A loop phenylalanine, met by side chains from neighboring strands of the binder, stood out in the site on lipoate-protein ligase A subunit 2 from Thermoplasma. The binder was an 89-residue minibinder. All structures here were modeled, and every effect on binding is a prediction drawn from them, not a measurement.

Target sequence: MVLNYTMHMMYSKNWKAKKGLIRVTLDLDGNRIKDIHISGDFFMFPEDSINRLEDMLRGSSIEKINDIIRDFYNQGVITPGVEPEDFIQALRVI

Starting binder sequence: GIIIKAITANGLDLTLYAEEDHDLGSLTVRVREKGSDEDKYTFTAYPKNKKLYVFAKSNGKQKAKVIPASENVTLDDKLKAIADFLETL

Folding the sequences together gives this model.
Amino acid sequence: MVLNYTMHMMYSKNWKAKKGLIRVTLDLDGNRIKDIHISGDFFMFPEDSINRLEDMLRGSSIEKINDIIRDFYNQGVITPGVEPEDFIQALRVI
Amino acid sequence: GIIIKAITANGLDLTLYAEEDHDLGSLTVRVREKGSDEDKYTFTAYPKNKKLYVFAKSNGKQKAKVIPASENVTLDDKLKAIADFLETL
């Protein structure tokens, strides 16, 4: 009998930025982000931009994370004391 | 450094703890009620691209305002923006 497996991984990480804390929970199906939640303690303008970042990441490959974060910031998001690299580090799956 | 200032706003005696970040050009202010050891509000005034972004946090929720600003946003400008925001809460 041959069993087919779908790899389902839950990933959690806390990352400290200069002026904040980023908390991430990822639900991975192989290398695909099935679901994501980003929370923590940081300022972001526009205030609802975090939902847009989650939407951009949901359904994407983990290989695309860095490009997605850079595109997100290119749209003019303001996060005092939090850099794109902080989100990249918080989302790095190791 | 930290600058401590006491004010009365909306009938409340408040103590403000202010700190500058010279690399970001921002000012962060924590606000406590008299007799409390917990922050009632946290504000950050952040100048960028001729705008002053003013953030407020209370009970895990944040609000933000954006106002026009000159190229040279002063400490007094940041304090005034935070004080004005505080008076609306």
């Amino acid at each position: 009998m041959v069993l087919n497996y779908t790899m389902h991984m839950m990933y959690s990480k806390n990352w400290k930025a200069k002026k904040g804390l980023i908390r991430v929970t990822l639900d991975l199906d192989g290398n695909r982000i099935k679901d994501i939640h980003i929370s923590g303690d940081f300022f972001m303008f526009p205030e609802d931009s975090i939902n847009r970042l989650e939407d951009m990441l949901r359904g994407s490959s983990i290989e695309k994370i860095n490009d997605i974060i850079r595109d997100f910031y290119n749209q003019g998001v303001i996060t005092p004391g939090v850099e794109p690299e902080d989100f990249i580090q918080a989302l790095r799956v190791i | 450094g930290i600058i401590i200032k006491a004010i009365t706003a909306n009938g409340l005696d408040l103590t403000l703890y202010a700190e500058e970040d010279h690399d970001l050009g921002s000012l962060t202010v924590r606000v406590r009620e008299k007799g409390s050891d917990e922050d009632k509000y946290t504000f950050t005034a952040y100048p960028k691209n001729k705008k002053l972004y003013v953030f407020a946090k209370s009970n895990g929720k944040q609000k933000a305002k954006v106002i026009p600003a000159s190229e040279n946003v002063t400490l007094d400008d940041k304090l005034k923006a935070i004080a004005d925001f505080l008076e609306t809460l």

That phenylalanine, target F43, formed a nonpolar surface with M44, F45, I78 and P80, accompanied by the charged K18, K19, D41 and E47. The binder covered this surface with strands 4 to 6, while its D21, D23 and L24 met the lysines. The starting sequence served as the first working design.

F55->L, applied to the starting binder, yielded a looser predicted binder of the target. Binder F55, on strand 5, had rested against target F43, M44, F45 and P80, whereas the leucine variant could not be placed reliably. Leucine is nonpolar but smaller and lacks a flat ring, so it may have covered this patch less well. F55 was retained.

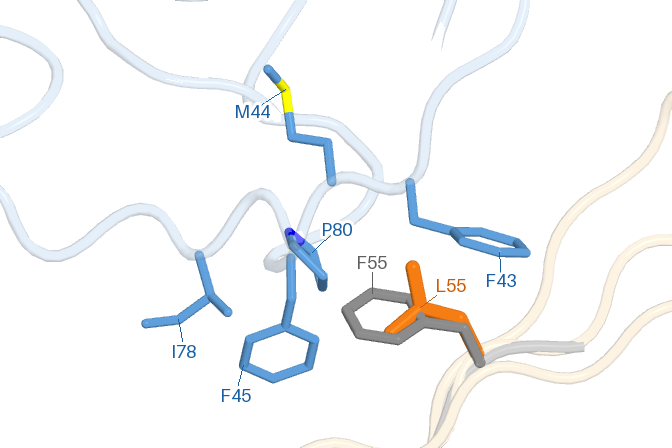
F55->L laid onto the earlier design's pose, with the old side chain gray, the new one orange, and target F43, M44, F45, I78 and P80 blue. Dashes in these pictures mark polar contacts in a single prediction; the description keeps to bonds found in a majority of the models.

When K57->R was introduced into the working design, predicted binding improved. On strand 5, the lysine had formed a salt bridge with target D41 and leaned on F43. Arginine lay against both residues without the salt bridge and donated a hydrogen bond to the backbone of target F42. Its broad, flat guanidinium group can pack and hydrogen-bond at once, which probably suited this loop. R57 was carried forward.

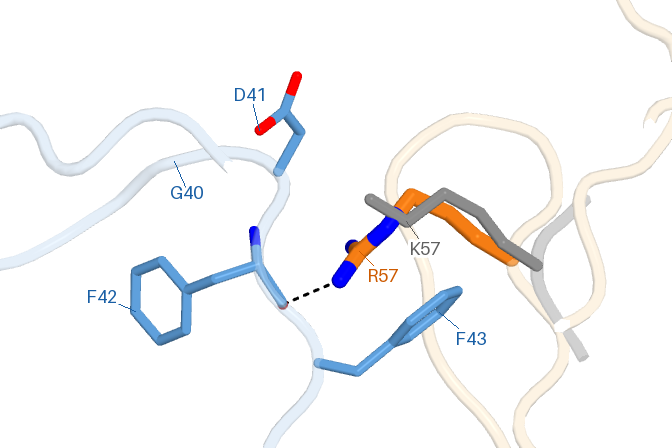
K57->R beside target G40, D41, F42 and F43.

For the F55->W variant, binding was expected to be weaker than the working design's. Tryptophan kept the phenylalanine's partners and added a hydrogen bond to the backbone of target M44. Elsewhere, binder L24 reached target P80 and R57 traded packing on D41 for a salt bridge, while binder D21 lost its salt bridge to K18 and its packing on K19. The larger ring may have shifted the binder at a cost the new bond did not repay. It was set aside.

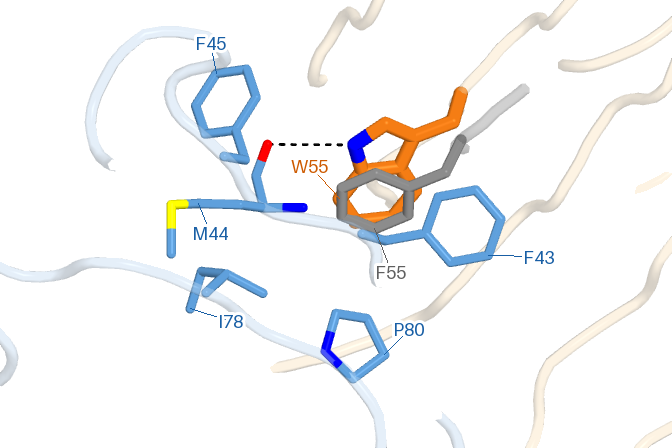
F55->W among target F43, M44, F45, I78 and P80.

F55->Y yielded a much looser binder in the prediction and was dropped. No trustworthy pose emerged to compare with the phenylalanine's contacts. Tyrosine differs only by a hydroxyl, so a plausible reading was that the nonpolar patch offered neither room nor a partner for a polar group at the tip of the ring.

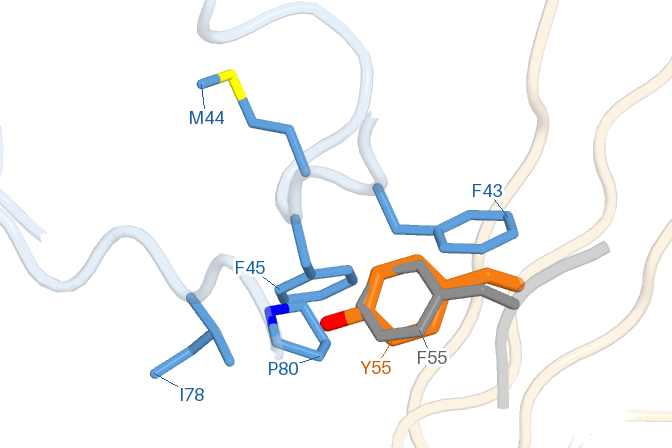
F55->Y with target F43, M44, F45, I78 and P80.

When D21->Q was introduced, modeled binding weakened. Binder D21, on strand 2, had formed salt bridges with target K18 and K19, and the glutamine variant's placement was uncertain. An amide can hydrogen-bond to lysine but carries no charge, so lost electrostatic attraction was the likely cause, though the extra length might also have mattered. D21 stayed.

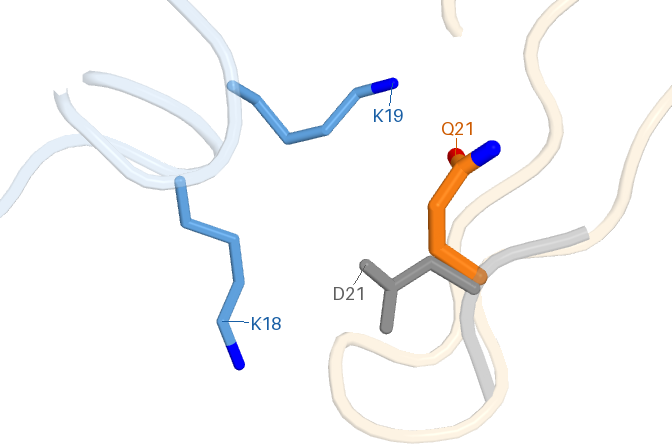
D21->Q near target K18 and K19.

The F55->S variant was expected to bind far more weakly than the working design. The model settled on no dependable arrangement for it. A small, polar serine could hardly replace a ring reaching from target F43 to P80, and it presumably left much of that surface uncovered. The substitution was not kept.

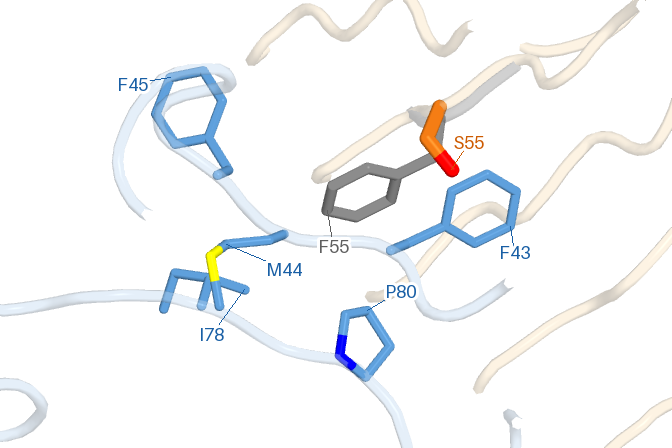
F55->S laid onto the earlier design's pose, with target F43, M44, F45, I78 and P80.

F55->L, applied this time to the binder carrying R57, yielded a far looser predicted binder. Again the complex could not be modeled with confidence. The direction matched the earlier leucine result, suggesting that arginine on the same strand could not make up for the missing ring. The working design was unchanged.

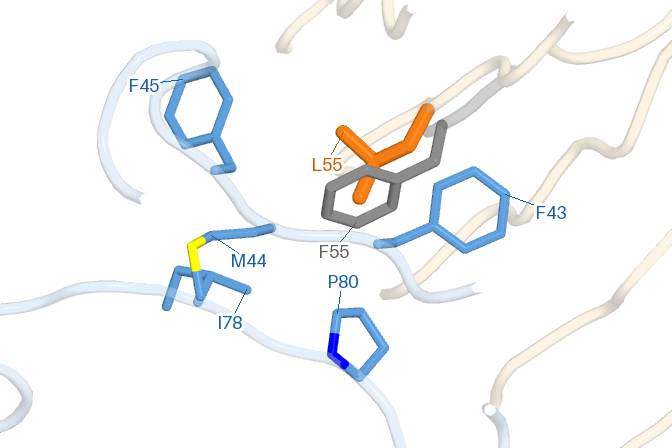
F55->L alongside target F43, M44, F45, I78 and P80.

With A64->R in the working design, computed binding was greatly weakened. Binder A64, on strand 6, had sat against target F45 and E47, with a backbone hydrogen bond to E47. Arginine could in principle pair with that glutamate, but no reliable pose was found. The close approach of the backbone probably left too little space for so long a side chain, and alanine was retained.

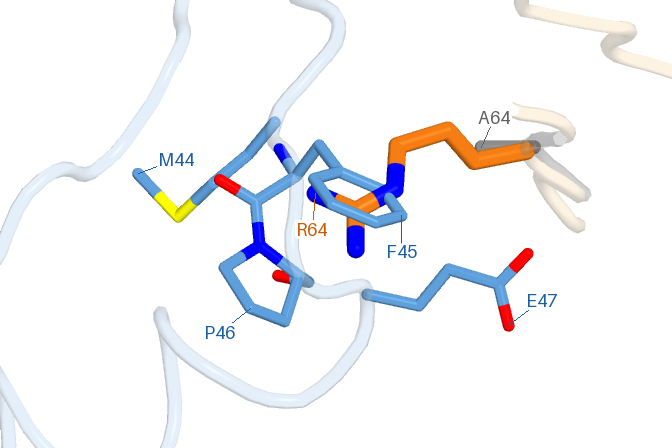
A64->R laid onto the earlier design's pose, with target M44, F45, P46 and E47.

For the T28->D variant, binding was expected to be stronger than the working design's. The threonine on strand 3 had made no consistent contact with the target. Aspartate lay against target K19 and formed a salt bridge with it, although binder L24 lost touch with target G81. Another carboxylate facing the lysines appeared to outweigh that loss. D28 joined R57 in the working design.

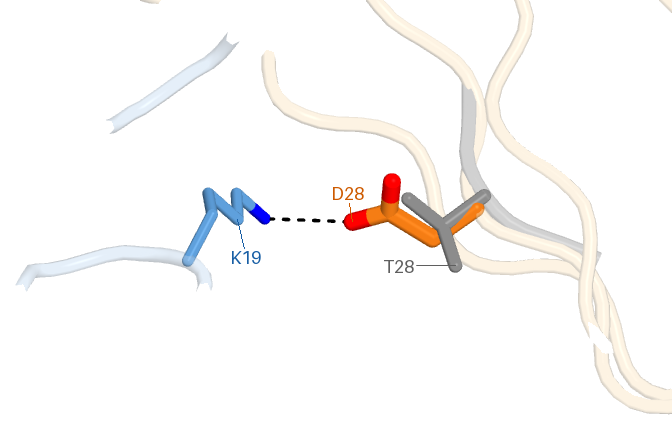
T28->D next to target K19.

T44->M, applied to that design, yielded a much tighter predicted binder. From strand 4, threonine had reached only target F43. The new binder M44 kept that contact and extended to target K19 and P80, and binder L24 regained target G81. Long, flexible and nonpolar, methionine plausibly filled the space between the hydrophobic patch and the aliphatic stem of the lysine. It was carried forward with D28 and R57.

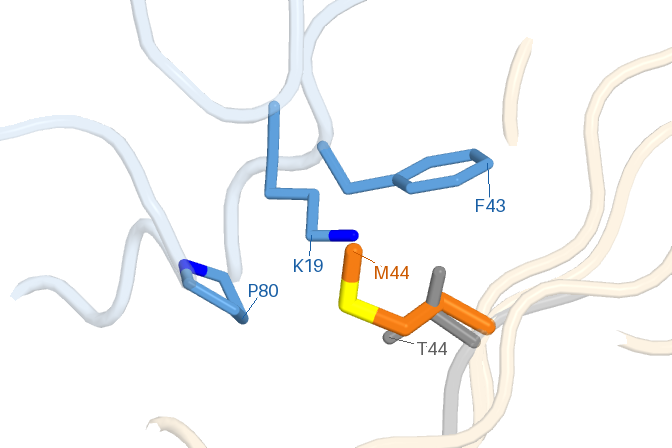
Binder T44->M with target K19, F43 and P80.

When Y53->F was introduced, predicted binding was essentially unchanged. At this strand 5 position, either ring rested on target F45 and I78. The hydroxyl therefore seemed to contribute little, with the ring supplying the useful contact. The working design kept Y53.

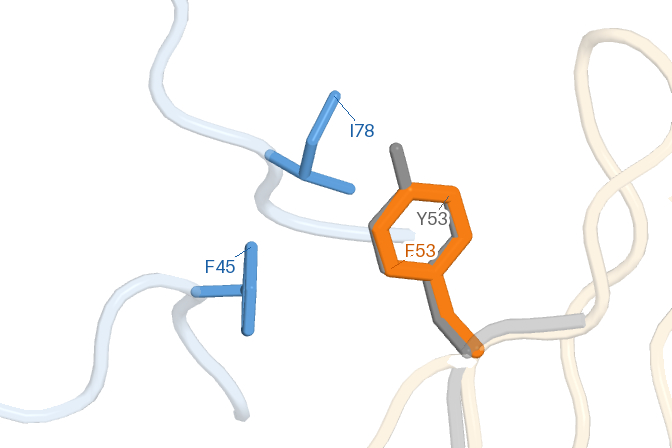
Y53->F beside target F45 and I78.

For the F55->V variant, the expectation was much weaker binding. Valine still touched target F43 but no longer reached target M44, F45 or P80. Binder A64 also stopped packing against E47, while binder Q62 gained a hydrogen bond to the backbone of target F42. The short, branched side chain apparently could not span the patch, and the added polar contact did not seem to compensate. F55 remained.

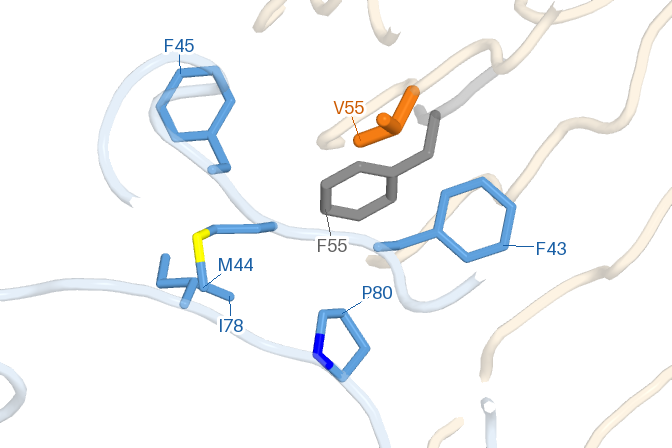
F55->V among target F43, M44, F45, I78 and P80.

D28->N yielded a far looser binder in the model. Aspartate had been paired with target K19, but asparagine held no lasting contact. Binder D21 also lost its salt bridge to K18, binder M44 its contact with K19, and R57 its packing on D41, although L24 picked up target P80. Because asparagine is nearly the same size as aspartate, the result pointed to charge as the useful property, perhaps also steadying the surrounding contacts. D28 was kept.

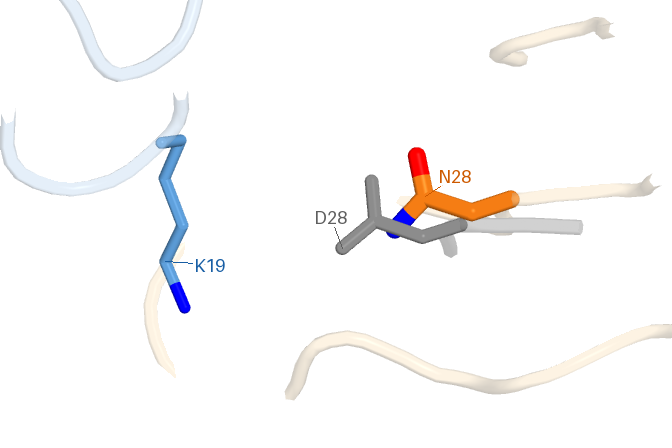
D28->N near target K19.

When K63->R was introduced, computed binding stayed about the same. Lysine and arginine alike only grazed target E47 from strand 6. Exchanging one positive side chain for another at the fringe of the interface presumably changed little that the target could sense, and K63 was left in place.

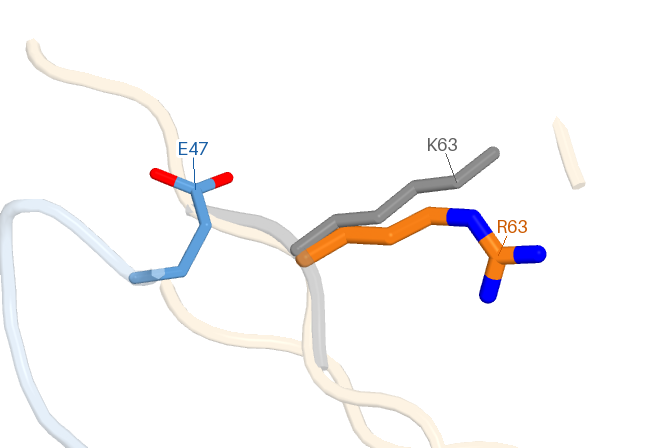
K63->R with target E47.

The A64->H variant was expected to bind more weakly than the working design. Histidine still contacted target F45 and E47 and made a hydrogen bond to E47, but the backbone bond seen with alanine was no longer evident, and binder F55 lost contact with target M44. As with arginine, extra bulk may have hindered the close approach of strand 6. Histidine was not adopted.

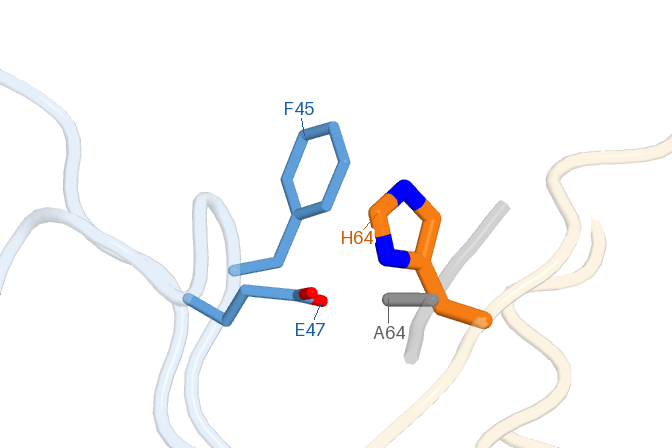
A64->H beside target F45 and E47.

Y53->E, applied to the working design, yielded a much looser predicted binder and was discarded. Where tyrosine had covered target F45 and I78, glutamate merely brushed I78. Together with the neutral phenylalanine result, this suggested that the position needed a broad nonpolar face, which a flexible, charged side chain could not offer.

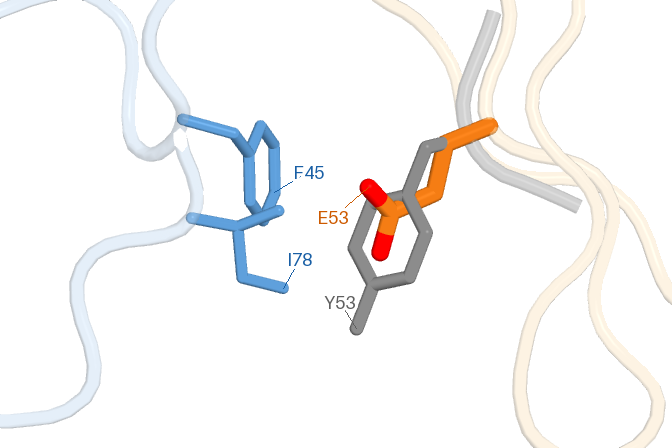
Y53->E alongside target F45 and I78.

The best design of the series carried T28->D, T44->M and K57->R. It was predicted to bind far better than the starting sequence, and its interface was modeled with confidence.

Final binder sequence: GIIIKAITANGLDLTLYAEEDHDLGSLDVRVREKGSDEDKYTFMAYPKNKKLYVFARSNGKQKAKVIPASENVTLDDKLKAIADFLETL

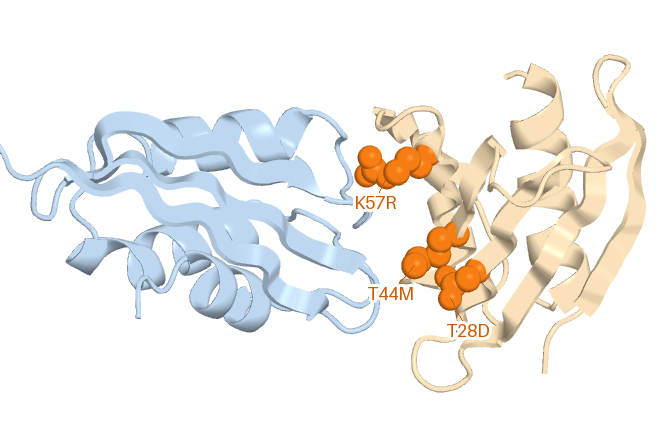
The whole final complex, with the target pale blue, the binder pale orange, and the side chains that differ from the start as orange spheres.

Overall, the predictions favored a closely fitted nonpolar cover over target F43, M44, F45, I78 and P80. At binder position 55 that meant phenylalanine, since the smaller leucine, valine and serine and the larger tyrosine and tryptophan all fared worse. Position 53 accepted either tyrosine or phenylalanine but not glutamate. Methionine at binder position 44, reaching from target F43 and P80 to K19, gave the largest predicted gain. Binder L24, Y46, K48, Q62 and V66 also lined the interface, but their preferences were not tested.

Around that core, the predictions favored negative charge facing target K18 and K19, supplied by binder D21 and D28 alongside the untested D23. They also favored arginine at binder position 57, within reach of the backbone of target F42, and a small alanine at position 64, close against target F45 and E47. The changes to avoid were replacing D21 or D28 with a neutral amide, adding bulk at 64, trading the ring at 53 for an acid, and altering the ring at 55, even for an extra hydrogen bond.